Binder design against the transcription antitermination protein NusB

The binder covers a mostly helical face of NusB from Alphaproteobacteria, where nonpolar side chains mix with polar and charged ones, along with part of the loop near the target's N-terminus. All structures and binding outcomes here are computed predictions, and none comes from an experiment.

Target sequence: MVEPKKPFMRKPPPKTGDKKPGDRKANRRGAARLAAVQALYQMDIGGAGIDDTFAEFESHWIGNEVEGDQYLPAEAAFFRDIVSGVVRDQTKLDPLIDEALAKGWPLARIDAIIRAVMRAGAYELEHRKDIPARVVVSEYVDVAHAFVEKDETGMVNAVLDQIARQFRADEFTK

Starting binder sequence: SEEERREKALRHLERLRKIVKRNKGKLSEEDYKELLEAIEETEKSVGDPKINIFTVLANILYAIMVLIMKRQ

In silico complex, binder last:
Amino acid sequence: MVEPKKPFMRKPPPKTGDKKPGDRKANRRGAARLAAVQALYQMDIGGAGIDDTFAEFESHWIGNEVEGDQYLPAEAAFFRDIVSGVVRDQTKLDPLIDEALAKGWPLARIDAIIRAVMRAGAYELEHRKDIPARVVVSEYVDVAHAFVEKDETGMVNAVLDQIARQFRADEFTK
Amino acid sequence: SEEERREKALRHLERLRKIVKRNKGKLSEEDYKELLEAIEETEKSVGDPKINIFTVLANILYAIMVLIMKRQ
Repeated sequence: MVEPKKPFMRKPPPKTGDKKPGDRKANRRGAARLAAVQALYQMDIGGAGIDDTFAEFESHWIGNEVEGDQYLPAEAAFFRDIVSGVVRDQTKLDPLIDEALAKGWPLARIDAIIRAVMRAGAYELEHRKDIPARVVVSEYVDVAHAFVEKDETGMVNAVLDQIARQFRADEFTK
Repeated sequence: SEEERREKALRHLERLRKIVKRNKGKLSEEDYKELLEAIEETEKSVGDPKINIFTVLANILYAIMVLIMKRQ
């Protein structure tokens, strides 16, 4: 690669440091989830490898912005966990997503933004049992809601709810 | 093929344009104009081999995500 193409935007992807102390941790996790969805989308549509994707995203976090609020290693680690986890576990996660989708609606035919959201959500439900399932579902439904029609948001909710019940039955039967 | 990649990129750019227009009320006038201009400039660059078109698409998507999401 001769040189990286500079994005038109001037802000680093994950930063929301203008909030009061109690709100900042929730915003940072939300920002990491958004960055993970973007990274998975970029890899999906453009075929970029994971190492190049991490280098690009982390240069934005490291090079641009620690304005007011410090860039935290935990946010970067959370972002990396989601992206690498989806890549590692995709052969397990994608069939579960396909099974939760309506018959005749394969994962490859849904919108790439929605596919990235579903993959990230499914991974978090599998591996982040420190976060309640309904919180994870709600967070990814909120991400989808910003970008897609109401029907597609409902699809995200239904798919992730089914996957949550599969990975976290104890949260639903008790 | 390169023609398939161009068509794919144009479909994704049109998707991003629709998202920006749908969310006009959540954006400042300046951000709305800037996002639409970025999409238009990227459309003009789809055939340029010096530009990683999908990287630009992803950066535009991220900018849209950051600017539209109001959750704390």

The binder has three helices. Helix 1 runs past target I45, Y41, D111 and F147. Helix 2 meets target F8 in the N-terminal loop. Helix 3 lies across target L34, Q38, Y41 and Q42 and reaches D142 and V143. A script chooses the changes. Each mutant is built on and compared with the working design, the best one so far, which is initially the starting binder.

Mutant 1. The consequence of changing Y to E at position 62, in helix 3, is weakened predicted binding. Binder Y62 rests against target A35 and Q38, whereas the mutant cannot be placed on the target with confidence, so its contacts are unknown. Glutamate replaces a broad aromatic ring with a smaller, charged group, which probably covers this uncharged patch less well. The change is dropped.

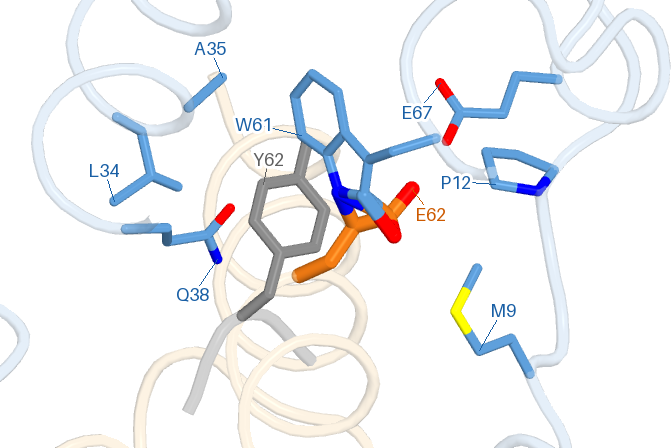
Y to E at position 62 near target L34, A35 and Q38, with the old side chain in gray, the new one in orange and target residues in blue. Dashes in these pictures mark polar contacts in a single prediction; some don't hold up in repeat predictions, and the text doesn't count them.

Mutant 2. With Y to V at position 62, the modelled association with the target seems to deteriorate. Again, no reliable arrangement replaces the one in which the tyrosine meets target A35 and Q38. Valine is uncharged, so charge alone cannot account for both results here. The likelier common cause is the loss of the ring's reach and surface area. Y62 stays.

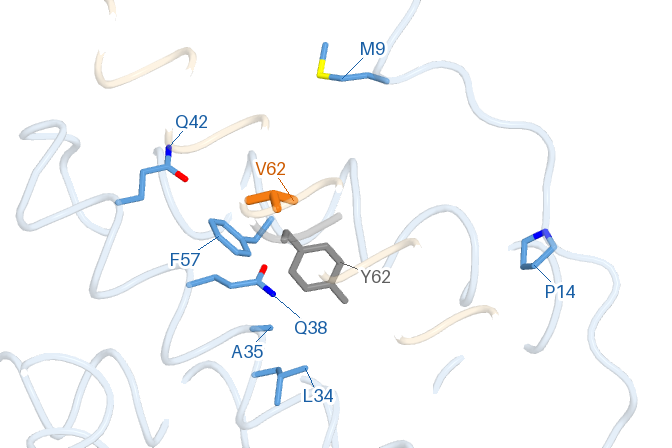
Y to V at position 62, shown with target L34, A35 and Q38.

Mutant 3. If we introduce M to Y at position 69, near the end of helix 3, what we see is steady predicted binding. The tyrosine lies against target L34, D142 and V143, just as the methionine does. Elsewhere, binder N59 gains a hydrogen bond to the backbone of target F8, with no clear benefit overall. The site appears to accept either a flexible chain or a ring, and the working design keeps M69.

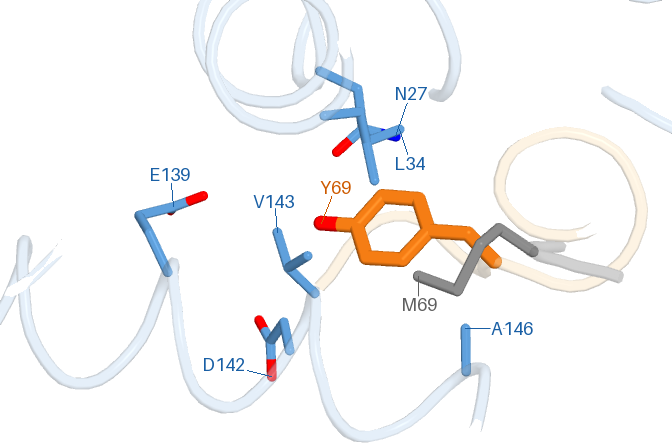
M to Y at position 69, shown with target L34, D142 and V143.

Mutant 4. Together, H to R at position 12, I to W at position 19 and A to S at position 58 push predicted binding downward. In the working design, H12 of helix 1 hydrogen-bonds to target Y41 and touches Y41 and I45, while I19, further along that helix, leans on target F147. Binder A58, in helix 3, sits against target Q38 and Q42, its backbone hydrogen-bonded to Q38. The mutant's placement is uncertain. Each replacement is larger than the original, so crowding is plausible, but no single change can be blamed. None is carried forward.

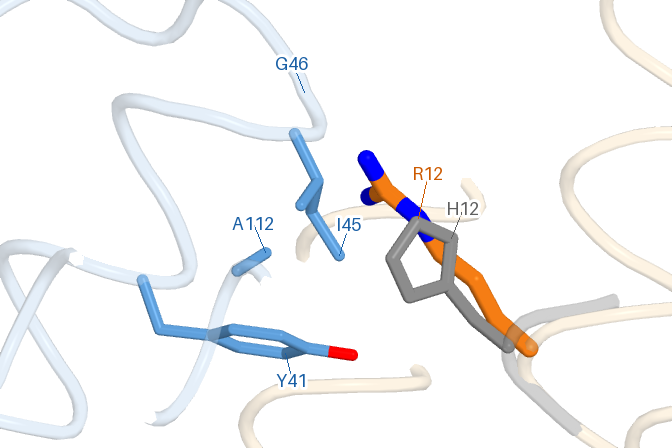
H to R at position 12, with the mutant laid onto the earlier design's pose, near target Y41, I45 and A112.

Mutant 5. Changing I to V at position 68, late in helix 3, results in strengthened predicted binding. The isoleucine only grazes target A146, whereas the valine settles against it. Being shorter by one carbon may let this side chain seat more neatly. The hydrogen bond from binder N59 to the backbone of target F8 also appears, though it brought no clear gain in mutant 3. This mutant becomes the working design.

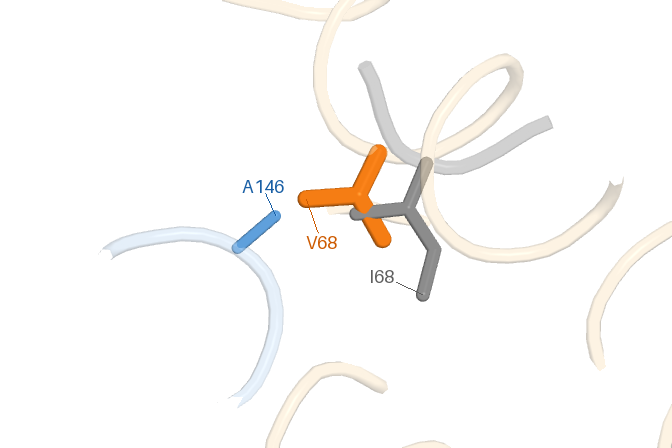
I to V at position 68, shown with target A146.

Mutant 6. With E to K at position 37, K to W at position 50 and T to V at position 55, the computed association seems to improve. In helix 2, E37 forms a salt bridge with target K5, and K37 has no lasting target contact. Neither residue at loop position 50 makes one in this comparison. In helix 3, T55 hydrogen-bonds to target Q42, while the similarly shaped but nonpolar V55 nestles against target Q42 and E56. Binder V56 loses its contact with target F8. The fit of V55 is a possible source of the gain, but the three changes are not tested separately. All three enter the working design.

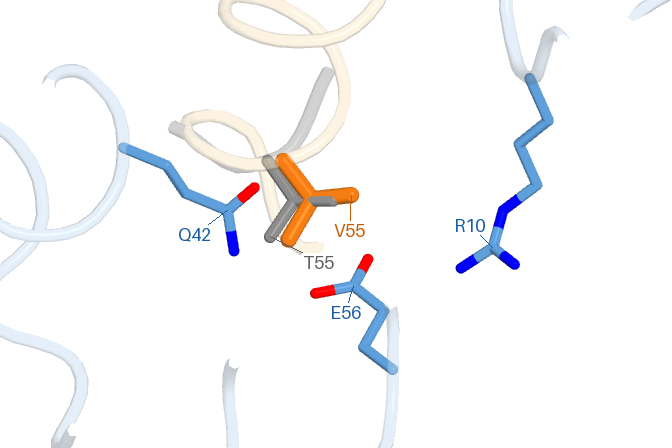
T to V at position 55, shown with target R10, Q42 and E56.

Mutant 7. If we introduce I to V at position 51, in the loop before helix 3, predicted binding stays about level. Neither side chain keeps up a contact with the target, so this small trim presumably leaves the interface little to respond to. The working design retains I51.

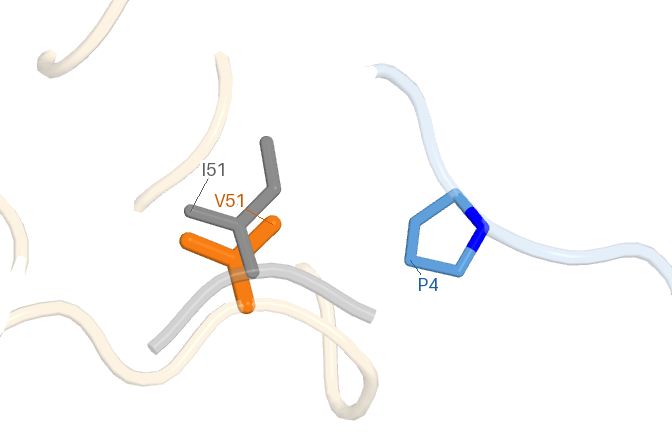
I to V at position 51, shown with target P4.

Mutant 8. Basically, R to K at position 6 moves predicted binding almost nowhere. This residue, early in helix 1, stays positively charged and does not engage the target in either form. Binder N59 loses its contacts with target M9 and R10 at no evident cost, which suggests that small shifts along the target's N-terminal loop can be tolerated. R6 stays.

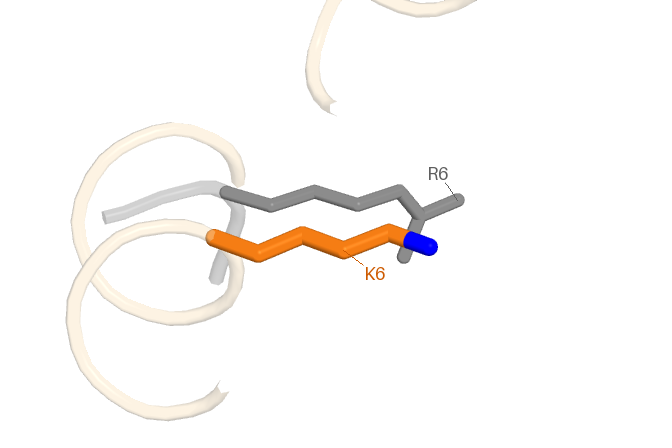
R to K at position 6, with no target residue close enough to be drawn.

Mutant 9. The consequence of A to E at position 58 is greatly weakened predicted binding. In the working design, this helix 3 alanine touches target Q42, and its backbone hydrogen-bonds to target Q38. With glutamate, the binder has no dependable placement. A backbone hydrogen bond requires the helix to come close to the target, which probably leaves little room for a longer side chain, especially a charged one. The change is dropped.

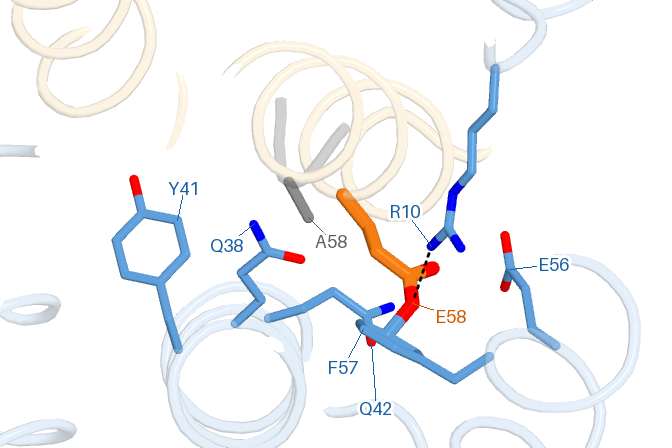
A to E at position 58, shown with target Q38, Y41 and Q42.

Mutant 10. With A to L at position 58, the modelled association seems to deteriorate sharply. The alanine's close approach to target Q38 and Q42 again gives way to an uncertain placement. Nonpolar leucine and charged glutamate both do badly, so size is the likeliest problem. The serine in mutant 4 is consistent with this reading, though it came with other changes. A58 stays.

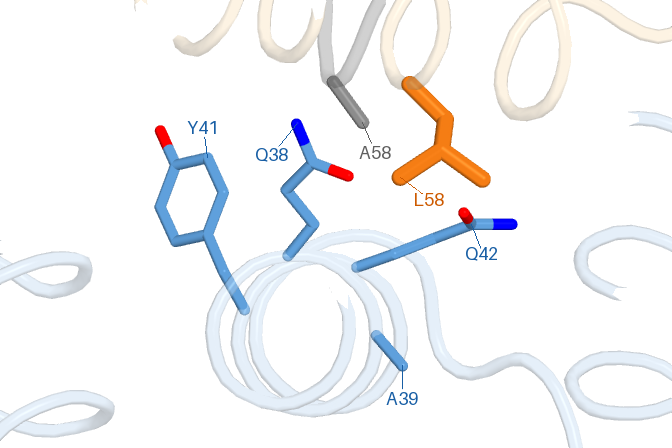
A to L at position 58, shown with target Q38, A39, Y41 and Q42.

Mutant 11. If we introduce H to Y at position 12, what we see is much looser predicted binding. Binder H12 hydrogen-bonds to target Y41 and touches I45. The tyrosine lies against both but lacks the hydrogen bond. Binder R15 also loses its hydrogen bond to the backbone of target F147, and binder N59 parts from target M9. The compact histidine ring seems to put a polar atom where Y41 can use it, while a larger side chain may disturb the seating of helix 1. The working design keeps H12.

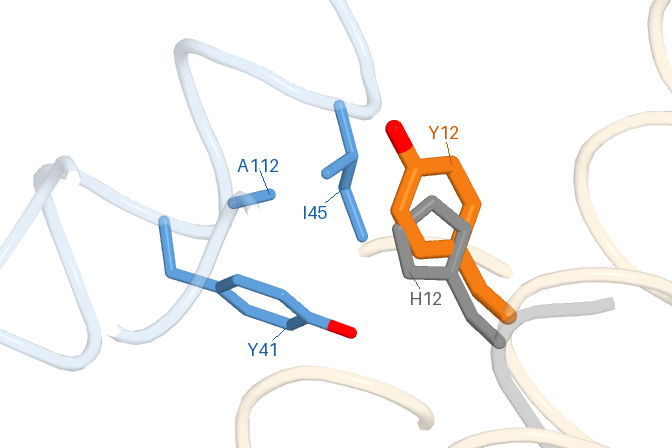
H to Y at position 12, shown with target Y41, I45 and A112.

Mutant 12. Basically, N to E at position 23, late in helix 1, pushes predicted binding far downward. The asparagine hydrogen-bonds to the backbone of target A146, which the glutamate merely brushes. Binder M65 also loses target V37, and binder N59 loses target M9. An asparagine amide can donate a hydrogen bond to a backbone carbonyl, whereas a charged glutamate cannot and would be repelled by it. That probably explains the loss, and N23 stays.

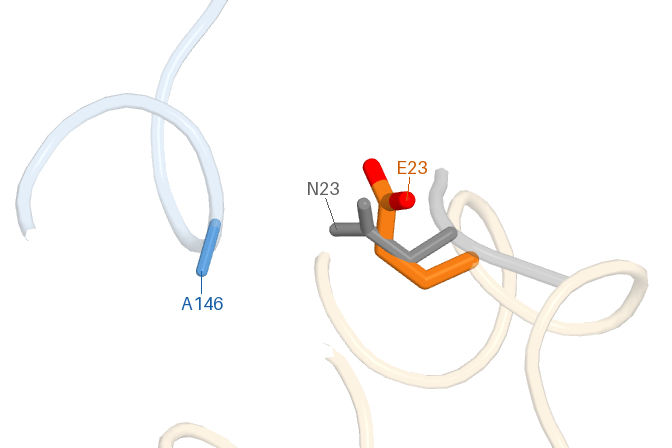
N to E at position 23, shown with target A146.

Mutant 13. Changing L to Q at position 61, in the middle of helix 3, results in greatly weakened predicted binding. The leucine sits among target Y41, I113 and F147, a largely hydrophobic cluster. The mutant yields no trustworthy arrangement on the target. Glutamine is of similar size, but burying its amide here would likely cost hydrogen bonds to water that these neighbours cannot repay. The change is dropped.

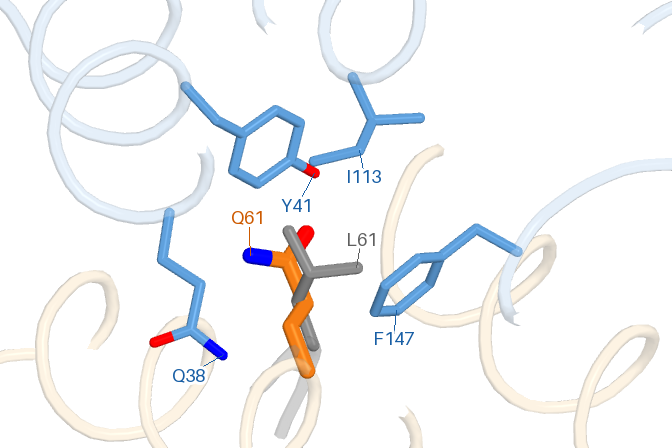
L to Q at position 61, shown with target Y41, I113 and F147.

Mutant 14. With V to Q at position 55, the computed association seems to deteriorate severely. The valine fits against target Q42 and E56. The glutamine still touches E56 and hydrogen-bonds to Q42. Elsewhere, binder H12 gains contact with target Y41, while binder N59 loses target R10 and binder M69 loses target V143. A compact side chain may seat helix 3 better than a long polar one, even one that adds a hydrogen bond. This fits a role for valine in mutant 6 without proving it. V55 stays.

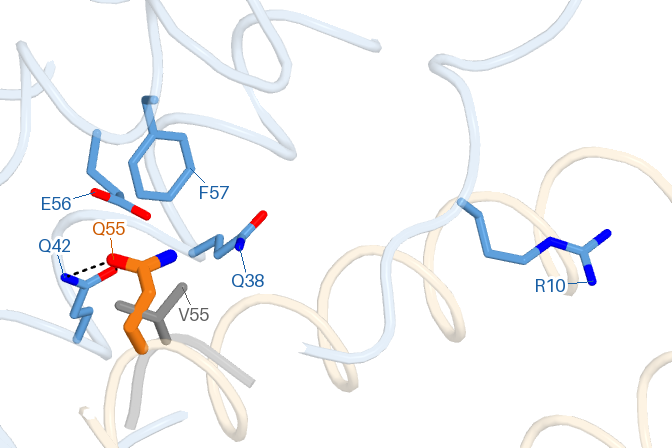
V to Q at position 55, shown with target Q38, Q42 and E56.

Mutant 15. If we introduce K to E at position 18, in helix 1, what we see is tighter predicted binding. Neither residue has a persistent target contact, and the only difference noted elsewhere is that binder N59 loses target M9. The contacts do not explain the gain. Glutamate could stabilize the helix by pairing with binder R15 or R22, but that is conjecture. This mutant becomes the working design.

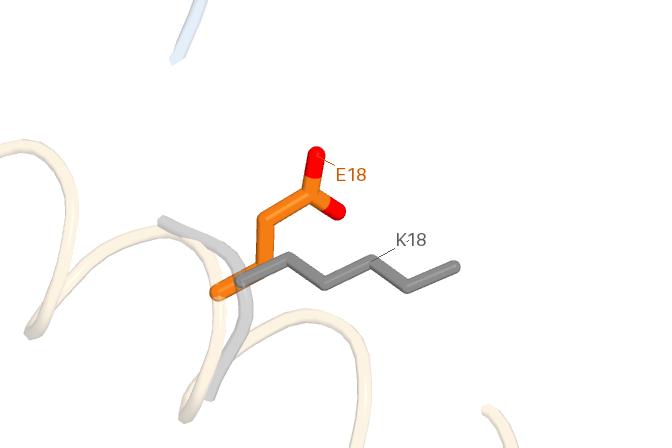
K to E at position 18, with no target residue close enough to be drawn.

Mutant 16. Basically, R to E at position 15, in helix 1, sends predicted binding steeply downward. The arginine forms a salt bridge with target D111 and a hydrogen bond to the backbone of target F147. The glutamate keeps neither and finds no other stable partner. It probably also repels D111. The same kind of charge reversal that helps at position 18 is costly here, where the positive group has direct partners on the target. R15 stays.

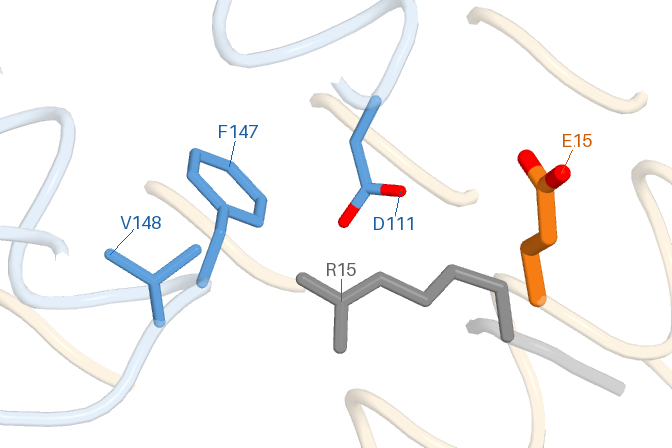
R to E at position 15, shown with target D111, F147 and V148.

The best design overall is mutant 15, which has a confidently modelled interface and is predicted to bind far better than the starting binder. It carries K to E at position 18, E to K at position 37, K to W at position 50, T to V at position 55 and I to V at position 68. In its model, binder W50 does reach target P4, although its contribution remains unknown.

Final binder sequence: SEEERREKALRHLERLREIVKRNKGKLSEEDYKELLKAIEETEKSVGDPWINIFVVLANILYAIMVLVMKRQ

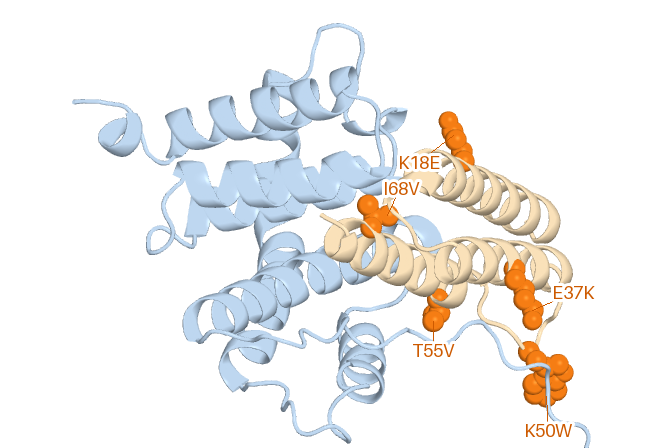
The whole final complex, with the target in pale blue, the binder in pale orange and the side chains that differ from the start as orange spheres.

Against this target, the predictions favor a closely seated helix 3. They call for a very small residue, alanine, at binder position 58 beside target Q38 and Q42, and a hydrophobic leucine at 61 among target Y41, I113 and F147. They prefer the broad tyrosine ring at 62 by target L34 and Q38, and compact valines at 55, against target Q42 and E56, and at 68, against target A146. Position 69 accepts methionine or tyrosine. Binder F54, I60 and M65 also contact the target but are untested.

On helix 1, the predictions favor specific polar partners: histidine at 12 for target Y41, a positive arginine at 15 for target D111 and the F147 backbone, and a hydrogen-bond donor, asparagine, at 23 for the target A146 backbone. Away from the contacts, glutamate is preferred to lysine at 18, and conservative changes at 6 and 51 matter little. The changes to avoid, on these predictions, are added bulk at 12 or 58, a negative charge at 15 or 23, a long polar side chain at 55 or 61, and loss of the ring at 62.